An Antibody Fv Against an Alphaproteobacterial Nuclease, Examined Swap by Swap

The target was a nuclease, an enzyme that cuts nucleic acids, from Alphaproteobacteria; the sequence studied may be one domain of a longer protein. The binder was an antibody Fv, made of a heavy chain variable domain (HC) and a light chain variable domain (LC). Residues are numbered sequentially along each chain as shown. All structures and binding outcomes described here are computed estimates, and only experiments could confirm them.

Target sequence: MNLALALLAALSLTVTDGDTVRLGDERIRLIGVDTPEVRRPKCKAEKMLGDRATIYVKARLATAKDVQINRDGVDRYGRTLAHVVLDGEDLGKALIDAGLGMEYYGGRRGWKWC

Starting design, HC then LC: VH: EVQLQESGPSLVKPSQTLSLTCSVTGDSVTSGYWSWIRKFPGNKLEYMGYINFNGDTYYHPSLKSRISITRDTSKNQYYLQLNSVTTEDTATYYCASEREGVWGAGTTVTVSS VL: DIVLTQSPATLSVTPGDSVSLSCRASQSVFDLLHWYQQKSHESPRLLIKYASTRMSGIPSRFSGSGSGTDFTLSINSVETEDFGMYFCQQSFDLPFTFGGGTKLEIK

Predicted starting complex, target first:
Amino acid sequence: MNLALALLAALSLTVTDGDTVRLGDERIRLIGVDTPEVRRPKCKAEKMLGDRATIYVKARLATAKDVQINRDGVDRYGRTLAHVVLDGEDLGKALIDAGLGMEYYGGRRGWKWC
Amino acid sequence: EVQLQESGPSLVKPSQTLSLTCSVTGDSVTSGYWSWIRKFPGNKLEYMGYINFNGDTYYHPSLKSRISITRDTSKNQYYLQLNSVTTEDTATYYCASEREGVWGAGTTVTVSS
Amino acid sequence: DIVLTQSPATLSVTPGDSVSLSCRASQSVFDLLHWYQQKSHESPRLLIKYASTRMSGIPSRFSGSGSGTDFTLSINSVETEDFGMYFCQQSFDLPFTFGGGTKLEIK
């Protein structure tokens, strides 16, 4: 894996929602975090919090100087599973600390957005 | 390092179009977000808008009918155009890199007959 | 628009004093709050981003704290070179907005 390509790729990241970003055609799902659904939310509160999580990720990517994508697998939908590290801080952790996501590694969710 | 420099007229007559250029060195205008901000007399700052790596723009709603932000990637420059200016547009105009948090030196534009 | 209210408007201090500048947001901006310093005839200089991350080259006497709606910029042992205007800026929701500023002056 070429480090220079990773740096260039980080400058071109776009945001799908709070836990999903894109590098061109590569869909990247953040490891360790679940954020509220924006496309088919179960309530207004979920939509609103999900939109805020999406905005938060856009803001962080717009101002991040160093971006690392540590890829670790592919899910059943073809998404790359990865940690995205912004200036030394894991984006999934930043979302959790901001109250915009919950720690999640698969399985049953123990939280509700509504 | 990243440096930004504004250039353009210092005096513009009411109803004319204000056109400013931001020249960028040390980074490419095709990566990240590139902004225009202005500071009015009395030290009030207003975020005017941006152009990003995809060429997408954002404009402050109060300016949306009169503002345009564009770029020329071959010259590594981006531009502000503000139509139909009034004396209320008198300000110091800054271009800025959102990623680096670096601003240009600023250029003061007076709108006066 | 998210309104940022800075207080006090003016802060007069003797060099060596420690001070705190306040920025209050009308709604949560999470940690997406940044602090700028602007001295006379200079462009703004980014001091702190994301509420508490000091930018490279910024003296350690500057620190930021807070999250959500209440933010503080602290300057330990103010030096004469520190006087000028201080602005907070939020980058959570568009349009991005700035506070009205705090003027730090020597006396």

The site on the target combined a loop and strand near the start of the chain (L11, S12, T14) with a helical surface running from R52 to T63, the loop residues A64 and K65 just after it, and A98 and L100 further along. It was therefore mixed in character: greasy at I55, Y56, A59 and A62, and basic at R52, R60 and K65.

In the starting model, HC covered one side of this site. Its S31 and Y33, in the first binding loop, lay against target L11 and A62; F53, in the second loop, met S12 and T14; R99 and E100, in the third loop, reached A64 and K65, with E100 also forming a salt bridge to K65. LC covered the helix. Its F30, D31 and L32, in the first loop, gathered around Y56; K49 and Y50 bonded to T63; and F92, in the third loop, sat on R52 and I55. Single swaps were then tried in turn, each on the working design of the moment.

The first variant carried R to K at position 99 of HC, in the third loop. Set against the starting design, its binding was predicted to be indistinguishable, so the starting design remained the working design. R99 had rested on target A64 and K65, while K99 settled against T63 instead. Both side chains are long and positively charged, which may be why one could stand in for the other here.

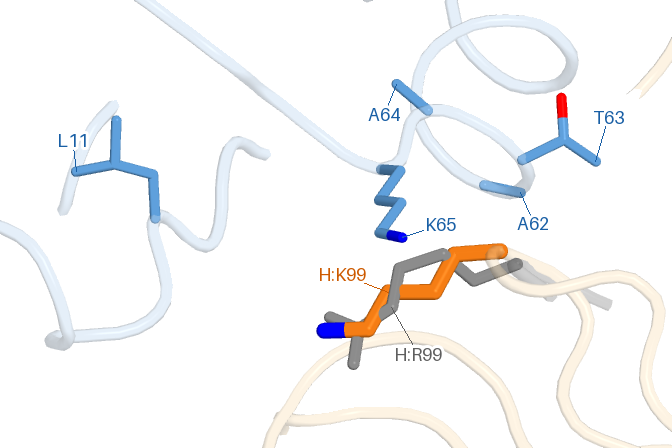
HC R99K beside target L11, A62, T63, A64 and K65, with the old side chain in gray, the new one in orange and the target's residues in blue. Dashes in these pictures mark polar contacts in a single prediction; some don't hold up in repeat predictions, and the text doesn't count them.

The next variant was D to V at position 93 of LC, in the third loop; predicted affinity decreased relative to the working design, which stayed unchanged. D93 had only grazed target I55, and the model could not place V93 with confidence. Valine is greasy and might have been expected to suit isoleucine, so the contacts do not explain the loss. The swap did remove a negative charge from a region of the target that holds arginines, which is a possible factor but not a demonstrated one.

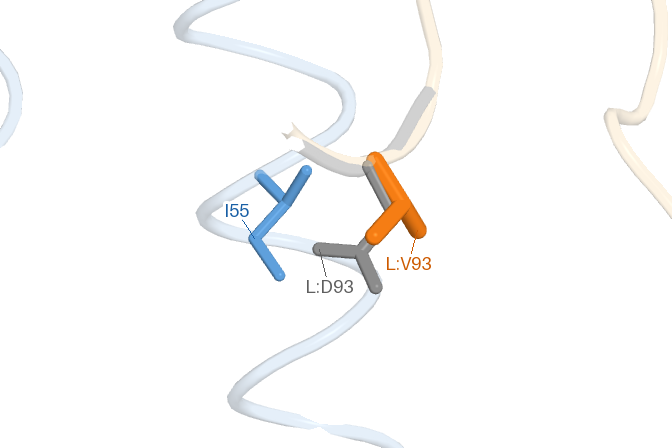
LC D93V, shown with target I55.

Position 53 of HC, in the second loop, was then changed from F to H. With this swap present, the binder's hold on the target was predicted to loosen, and the working design was kept. F53 had packed against target S12 and T14, whereas H53 had no reliably modelled position. The aromatic contact was no longer assured, but the model gave too little detail to say why histidine fared worse.

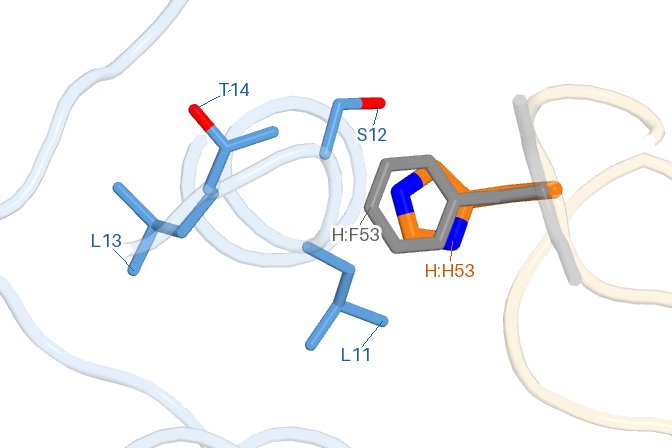
HC F53H, shown with target L11, S12, L13 and T14.

A swap of S to P at position 91 of LC, in the third loop, followed. Set against the working design, the variant's binding was predicted to be far superior, and P91 was carried forward. The side chain itself explains little, since both S91 and P91 only brushed target A59. The differences lay in its neighbors: F30 now also packed on R52, Y50 packed on T63, and F92 moved its contact from R52 to Y56. Proline is more rigid than serine, so it may have steadied the loop, though the contacts cannot prove this.

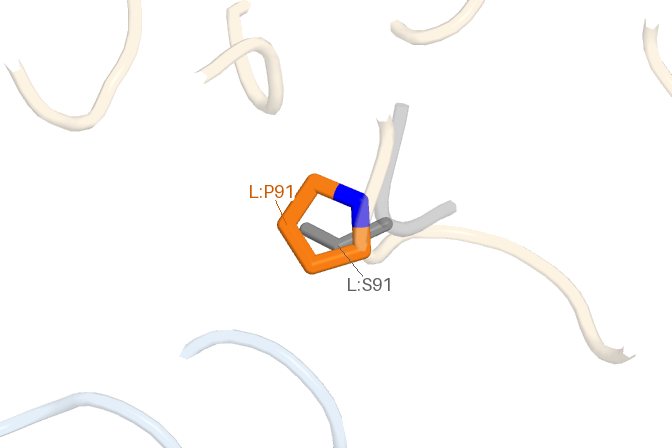
LC S91P, with no target residue close enough to be drawn.

Next to the new proline, F92 of LC was changed to V. Predicted affinity decreased relative to the working design, and F92 was retained. F92 had packed on target I55 and Y56, but V92 only skimmed I55. Y50 also lost its packing on T63, while the backbone of S28 gained a hydrogen bond to R52. The likeliest reason is size: valine is smaller than phenylalanine and has no aromatic ring to set against Y56.

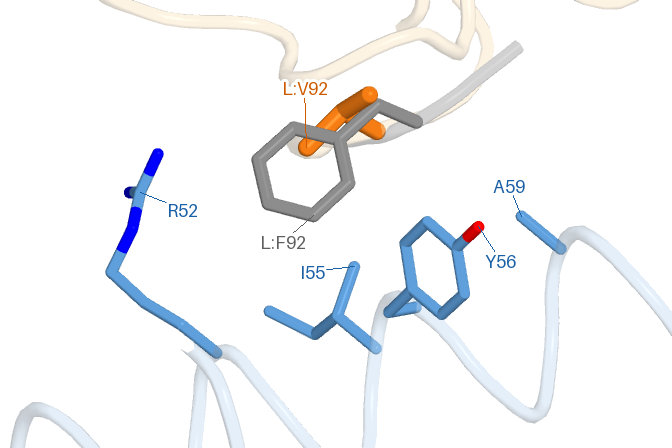
LC F92V, shown with target R52, I55, Y56 and A59.

The variant after that replaced E with Y at position 100 of HC, in the third loop. With Y100 present, the binder's hold was predicted to tighten, and the swap joined P91 in the working design. E100 had packed on target K65 and paired with it in a salt bridge. Y100 gave up the charge pairing but still packed on K65, and neighboring R99 gained a hydrogen bond to the backbone of K65 while losing its packing on A64. A broad aromatic side chain may suit the long lysine at least as well as an opposite charge does, though the change at R99 may also have contributed.

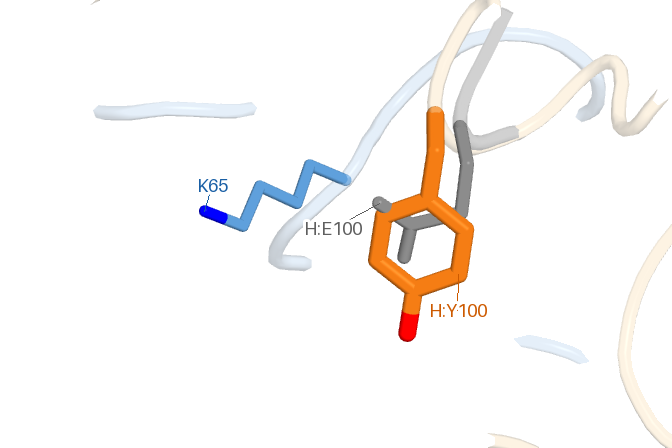
HC E100Y, shown with target K65.

R to K at position 99 of HC was then tried again, this time beside Y100 and with P91 in LC. Set against the working design, the variant's binding was predicted to be far inferior, and R99 stayed. In this context R99 packed on target L11 and K65 and bonded to the backbone of K65, whereas K99 kept only the packing on K65. The charge was the same, so the lost hydrogen bond is the more likely reason. That bond had been absent when the swap was first tried, which would fit the different result.

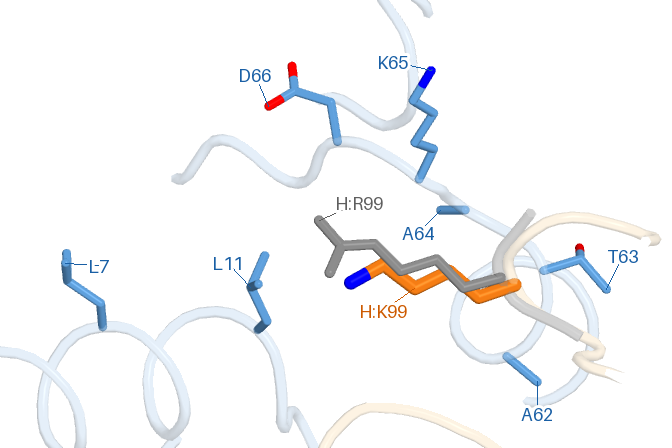
HC R99K in the later design, shown with target L7, L11, A62, T63, A64, K65 and D66.

One residue earlier in the same loop, E98 of HC was changed to L. Predicted affinity increased relative to the working design, and L98 was carried forward with P91 and Y100. Both E98 and L98 only lightly touched target A62 and T63. Elsewhere, LC Y50 gained a hydrogen bond to the backbone of T63, P91 came to pack on T63 and D93 on I55, while L32 lost its contact with R60. A greasy side chain may sit more comfortably than a charged one beside A62, but much of the visible change was at a distance.

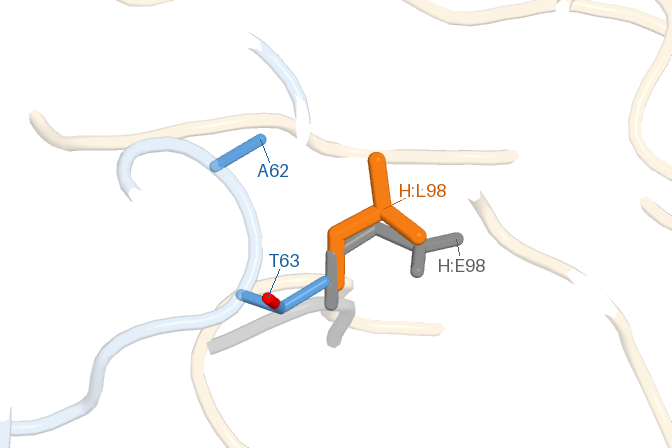
HC E98L, shown with target A62 and T63.

Position 53 of HC came up again, now as F to D. With D53 present, the binder's hold on the target was predicted to stay level, and the working design kept F53. The phenylalanine's packing on target S12 and T14 was exchanged for a hydrogen bond to S12, and R99 lost its packing on L11. A polar contact with a polar serine may have made up for the lost ring.

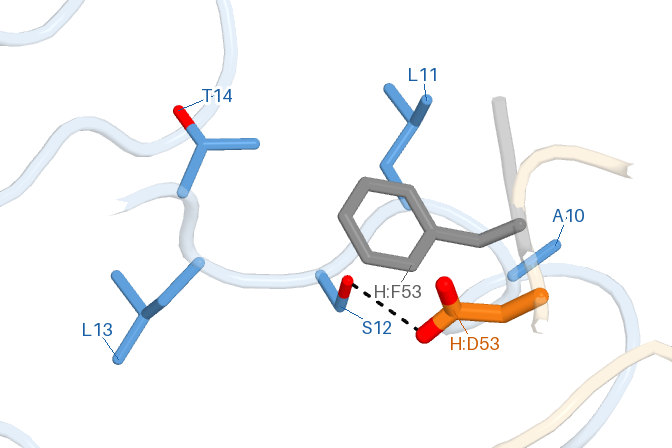
HC F53D, shown with target A10, L11, S12, L13 and T14.

In the first loop of LC, L32 was cut back to G. Set against the working design, the variant's binding was predicted to be far inferior, and L32 was kept. L32 had packed on target Y56 and A59; G32, with no side chain, made no lasting contact. The surroundings shifted too. F30 lost Y56, and Y50 lost both its packing on T63 and its bond to that residue's backbone, bonding instead to the backbones of A59 and R60, while F92 gained packing on R52. The loss of a greasy side chain from a greasy part of the helix is the simplest explanation.

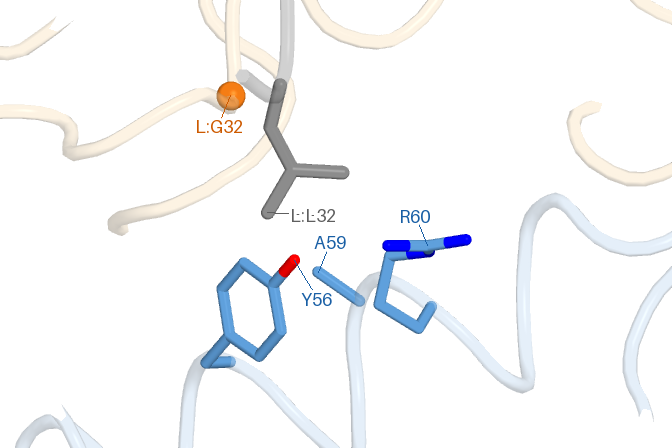
LC L32G, shown with target Y56, A59 and R60.

A third swap at position 53 of HC was F to S; predicted affinity was matched to the working design, which did not change. F53's packing on target S12 and T14 gave way to a hydrogen bond from S53 to the backbone of L11. As with aspartate, a small polar side chain appeared able to trade packing for a hydrogen bond.

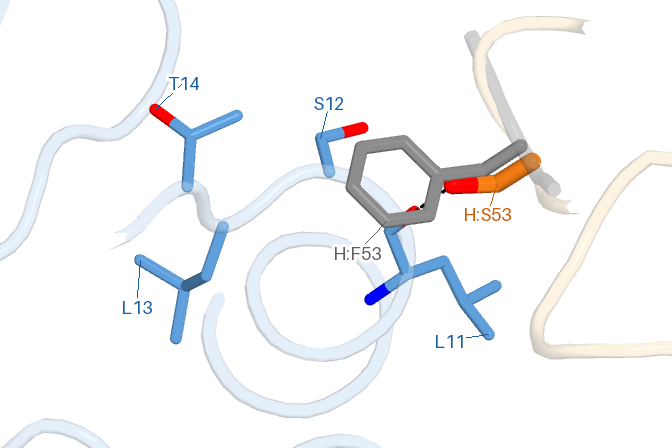
HC F53S, shown with target L11, S12, L13 and T14.

The proline at position 91 of LC was next changed to R. With R91 present, the binder's hold was predicted to loosen greatly, and P91 stayed. P91 had packed on target T63, while R91 could not be placed reliably. Arginine is much larger, more flexible and charged, any of which may have disturbed a close-fitting spot, but the model does not show which mattered.

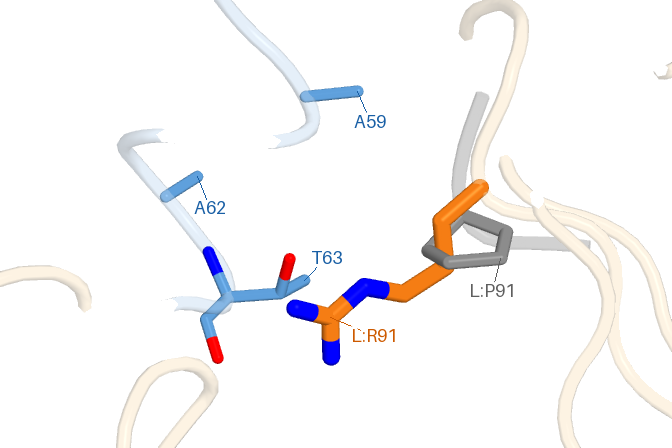
LC P91R, with the variant laid onto the earlier design's pose, shown with target A59, A62 and T63.

Attention moved to position 31 of HC, in the first loop, with S to M. Set against the working design, the variant's binding was predicted to be indistinguishable, so S31 was kept. S31 had only brushed target L11, whereas M31 packed on both L8 and L11. The added greasy contact brought no predicted benefit, and the contacts do not say what offset it.

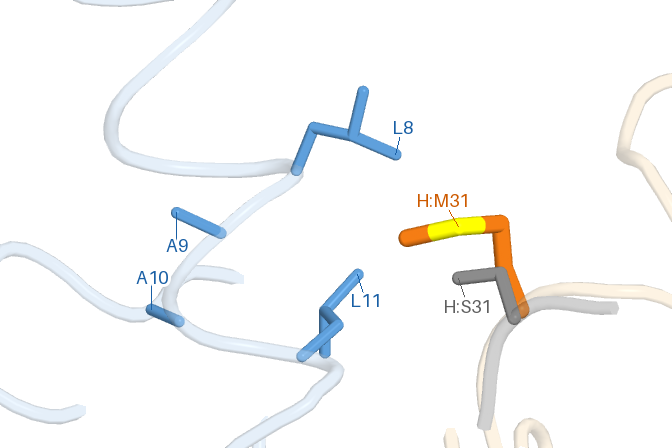
HC S31M, shown with target L8, A9, A10 and L11.

D93 of LC was then changed to K, and predicted affinity decreased relative to the working design, which kept D93. D93 had by now come to pack on target I55; K93 made no steady contact with the target, though L32 regained its packing on R60. Valine and lysine at this position both removed the negative charge, and both lost the contact with I55. Either loss may matter, but no salt bridge from D93 was modelled, so the role of charge remains tentative.

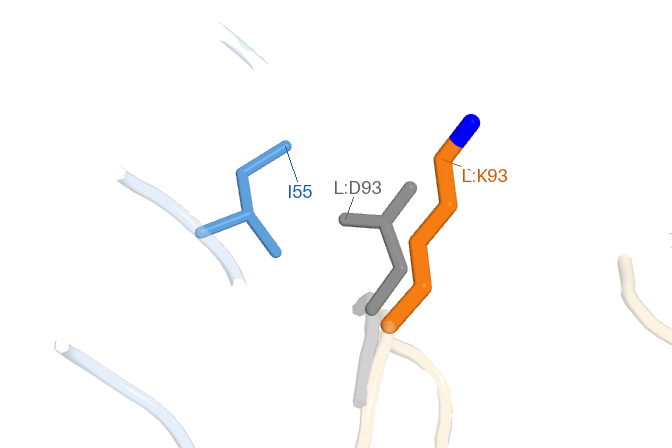
LC D93K, shown with target I55.

Position 31 of HC returned as S to N. With N31 present, the binder's hold on the target was predicted to stay level, and S31 remained. N31 packed on target L11, which S31 had only brushed. As with methionine, a fuller contact here made no predicted difference, which suggests that this edge of the interface contributes little.

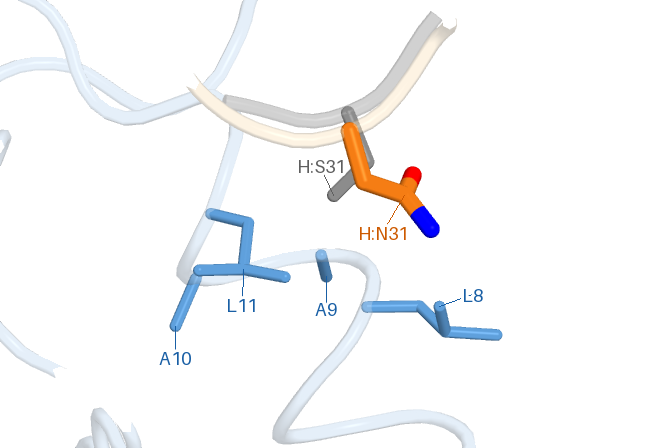
HC S31N, shown with target L8, A9, A10 and L11.

The leucine at position 98 of HC was exchanged for I. Set against the working design, the variant's binding was predicted to be indistinguishable, and L98 was kept. I98 packed on target A62 and T63, where L98 had touched them only lightly, and LC L32 gained packing on R60. The two side chains are alike in size and greasiness, which fits the level result.

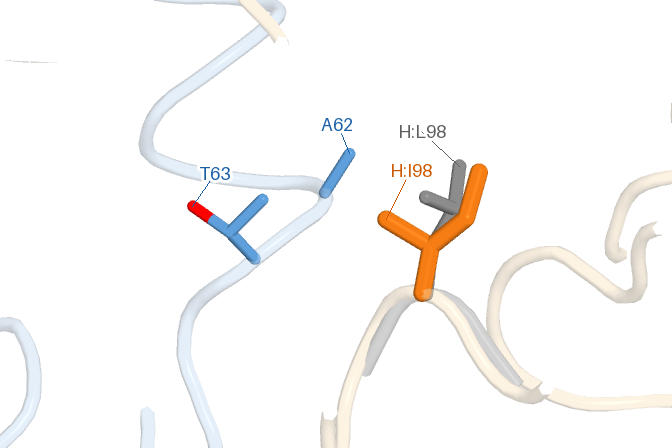
HC L98I, shown with target A62 and T63.

Y100 of HC was then changed to W, and predicted affinity was matched to the working design, which kept Y100. Both residues packed on target K65. In LC, the backbone of S28 gained a hydrogen bond to R52, and L32 gained packing on R60, without any predicted benefit. Both side chains are broad and aromatic, which may be the property that counts beside this lysine.

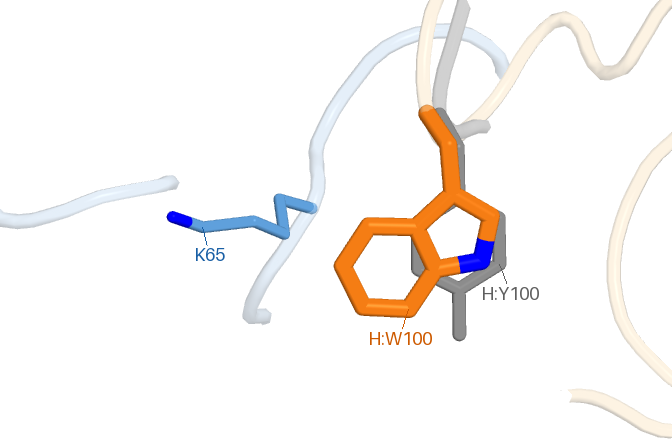
HC Y100W, shown with target K65.

Another swap replaced G with W at position 32 of HC, in the first loop. With W32 present, the binder's hold was predicted to loosen, and G32 stayed. G32 had just touched target L11; W32 spread faint contacts over L11, L61, A62, A64 and K65 without settling firmly on any of them. R99 lost its packing on L11, and LC Y50 lost its bond to the backbone of T63, while L32 gained packing on R60. The bulk of tryptophan probably crowded its neighbors.

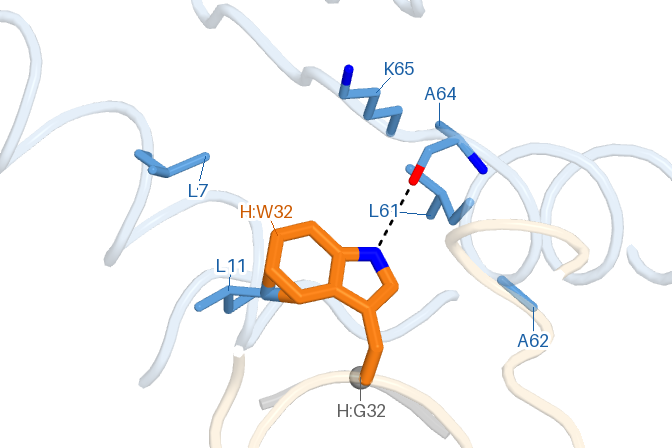
HC G32W, shown with target L7, L11, L61, A62, A64 and K65.

The best design overall was therefore the one carrying S to P at position 91 of LC, with E to Y at position 100 and E to L at position 98 of HC. It was predicted to bind far better than the starting design, and its interface was modelled with confidence.

Final design, HC then LC: VH: EVQLQESGPSLVKPSQTLSLTCSVTGDSVTSGYWSWIRKFPGNKLEYMGYINFNGDTYYHPSLKSRISITRDTSKNQYYLQLNSVTTEDTATYYCASLRYGVWGAGTTVTVSS VL: DIVLTQSPATLSVTPGDSVSLSCRASQSVFDLLHWYQQKSHESPRLLIKYASTRMSGIPSRFSGSGSGTDFTLSINSVETEDFGMYFCQQPFDLPFTFGGGTKLEIK

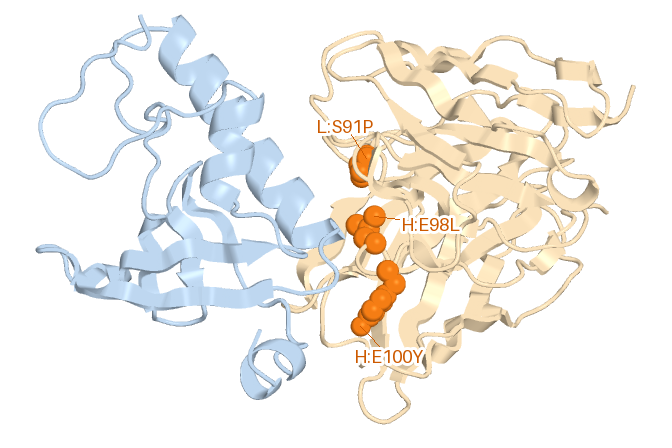
The whole final complex, with the target in pale blue, the binder in pale orange and the side chains that differ from the start as orange spheres.

What this target wants from a binder, as far as the predictions show, is a greasy and aromatic light chain surface over its helix. LC L32 appeared essential in packing on Y56 and A59, and shortening it to glycine was strongly disfavored. LC F92 should stay large and aromatic to cover I55 and Y56. F30, D31, K49 and Y50 were never varied, but the final model gave them substantial roles: F30 packed around Y56, D31 paired with R60, K49 paired with D87, and both K49 and Y50 bonded to T63. They are sensible residues to preserve.

At LC position 91, the predictions favored proline over both serine and arginine. At LC position 93 they favored aspartate over valine and lysine, for reasons that remain uncertain.

On HC, position 100 favored a broad aromatic side chain against K65, with tyrosine and tryptophan equivalent. Position 99 favored arginine once it could bond to the backbone of K65; lysine was an acceptable substitute only in the starting design, where that bond was absent. Position 98 favored a greasy residue, leucine or isoleucine, over glutamate.

Other heavy chain positions were more forgiving. Position 53 accepted phenylalanine, aspartate or serine, although histidine, tried only in the starting design, was disfavored. Position 31 accepted serine, methionine or asparagine with no predicted gain from the larger ones.

The predictions advise against trimming the light chain residues that cover the helix, placing arginine at LC position 91, or forcing tryptophan into HC position 32. They also caution against judging a swap by its added contacts alone, since several variants gained contacts without any predicted gain in binding.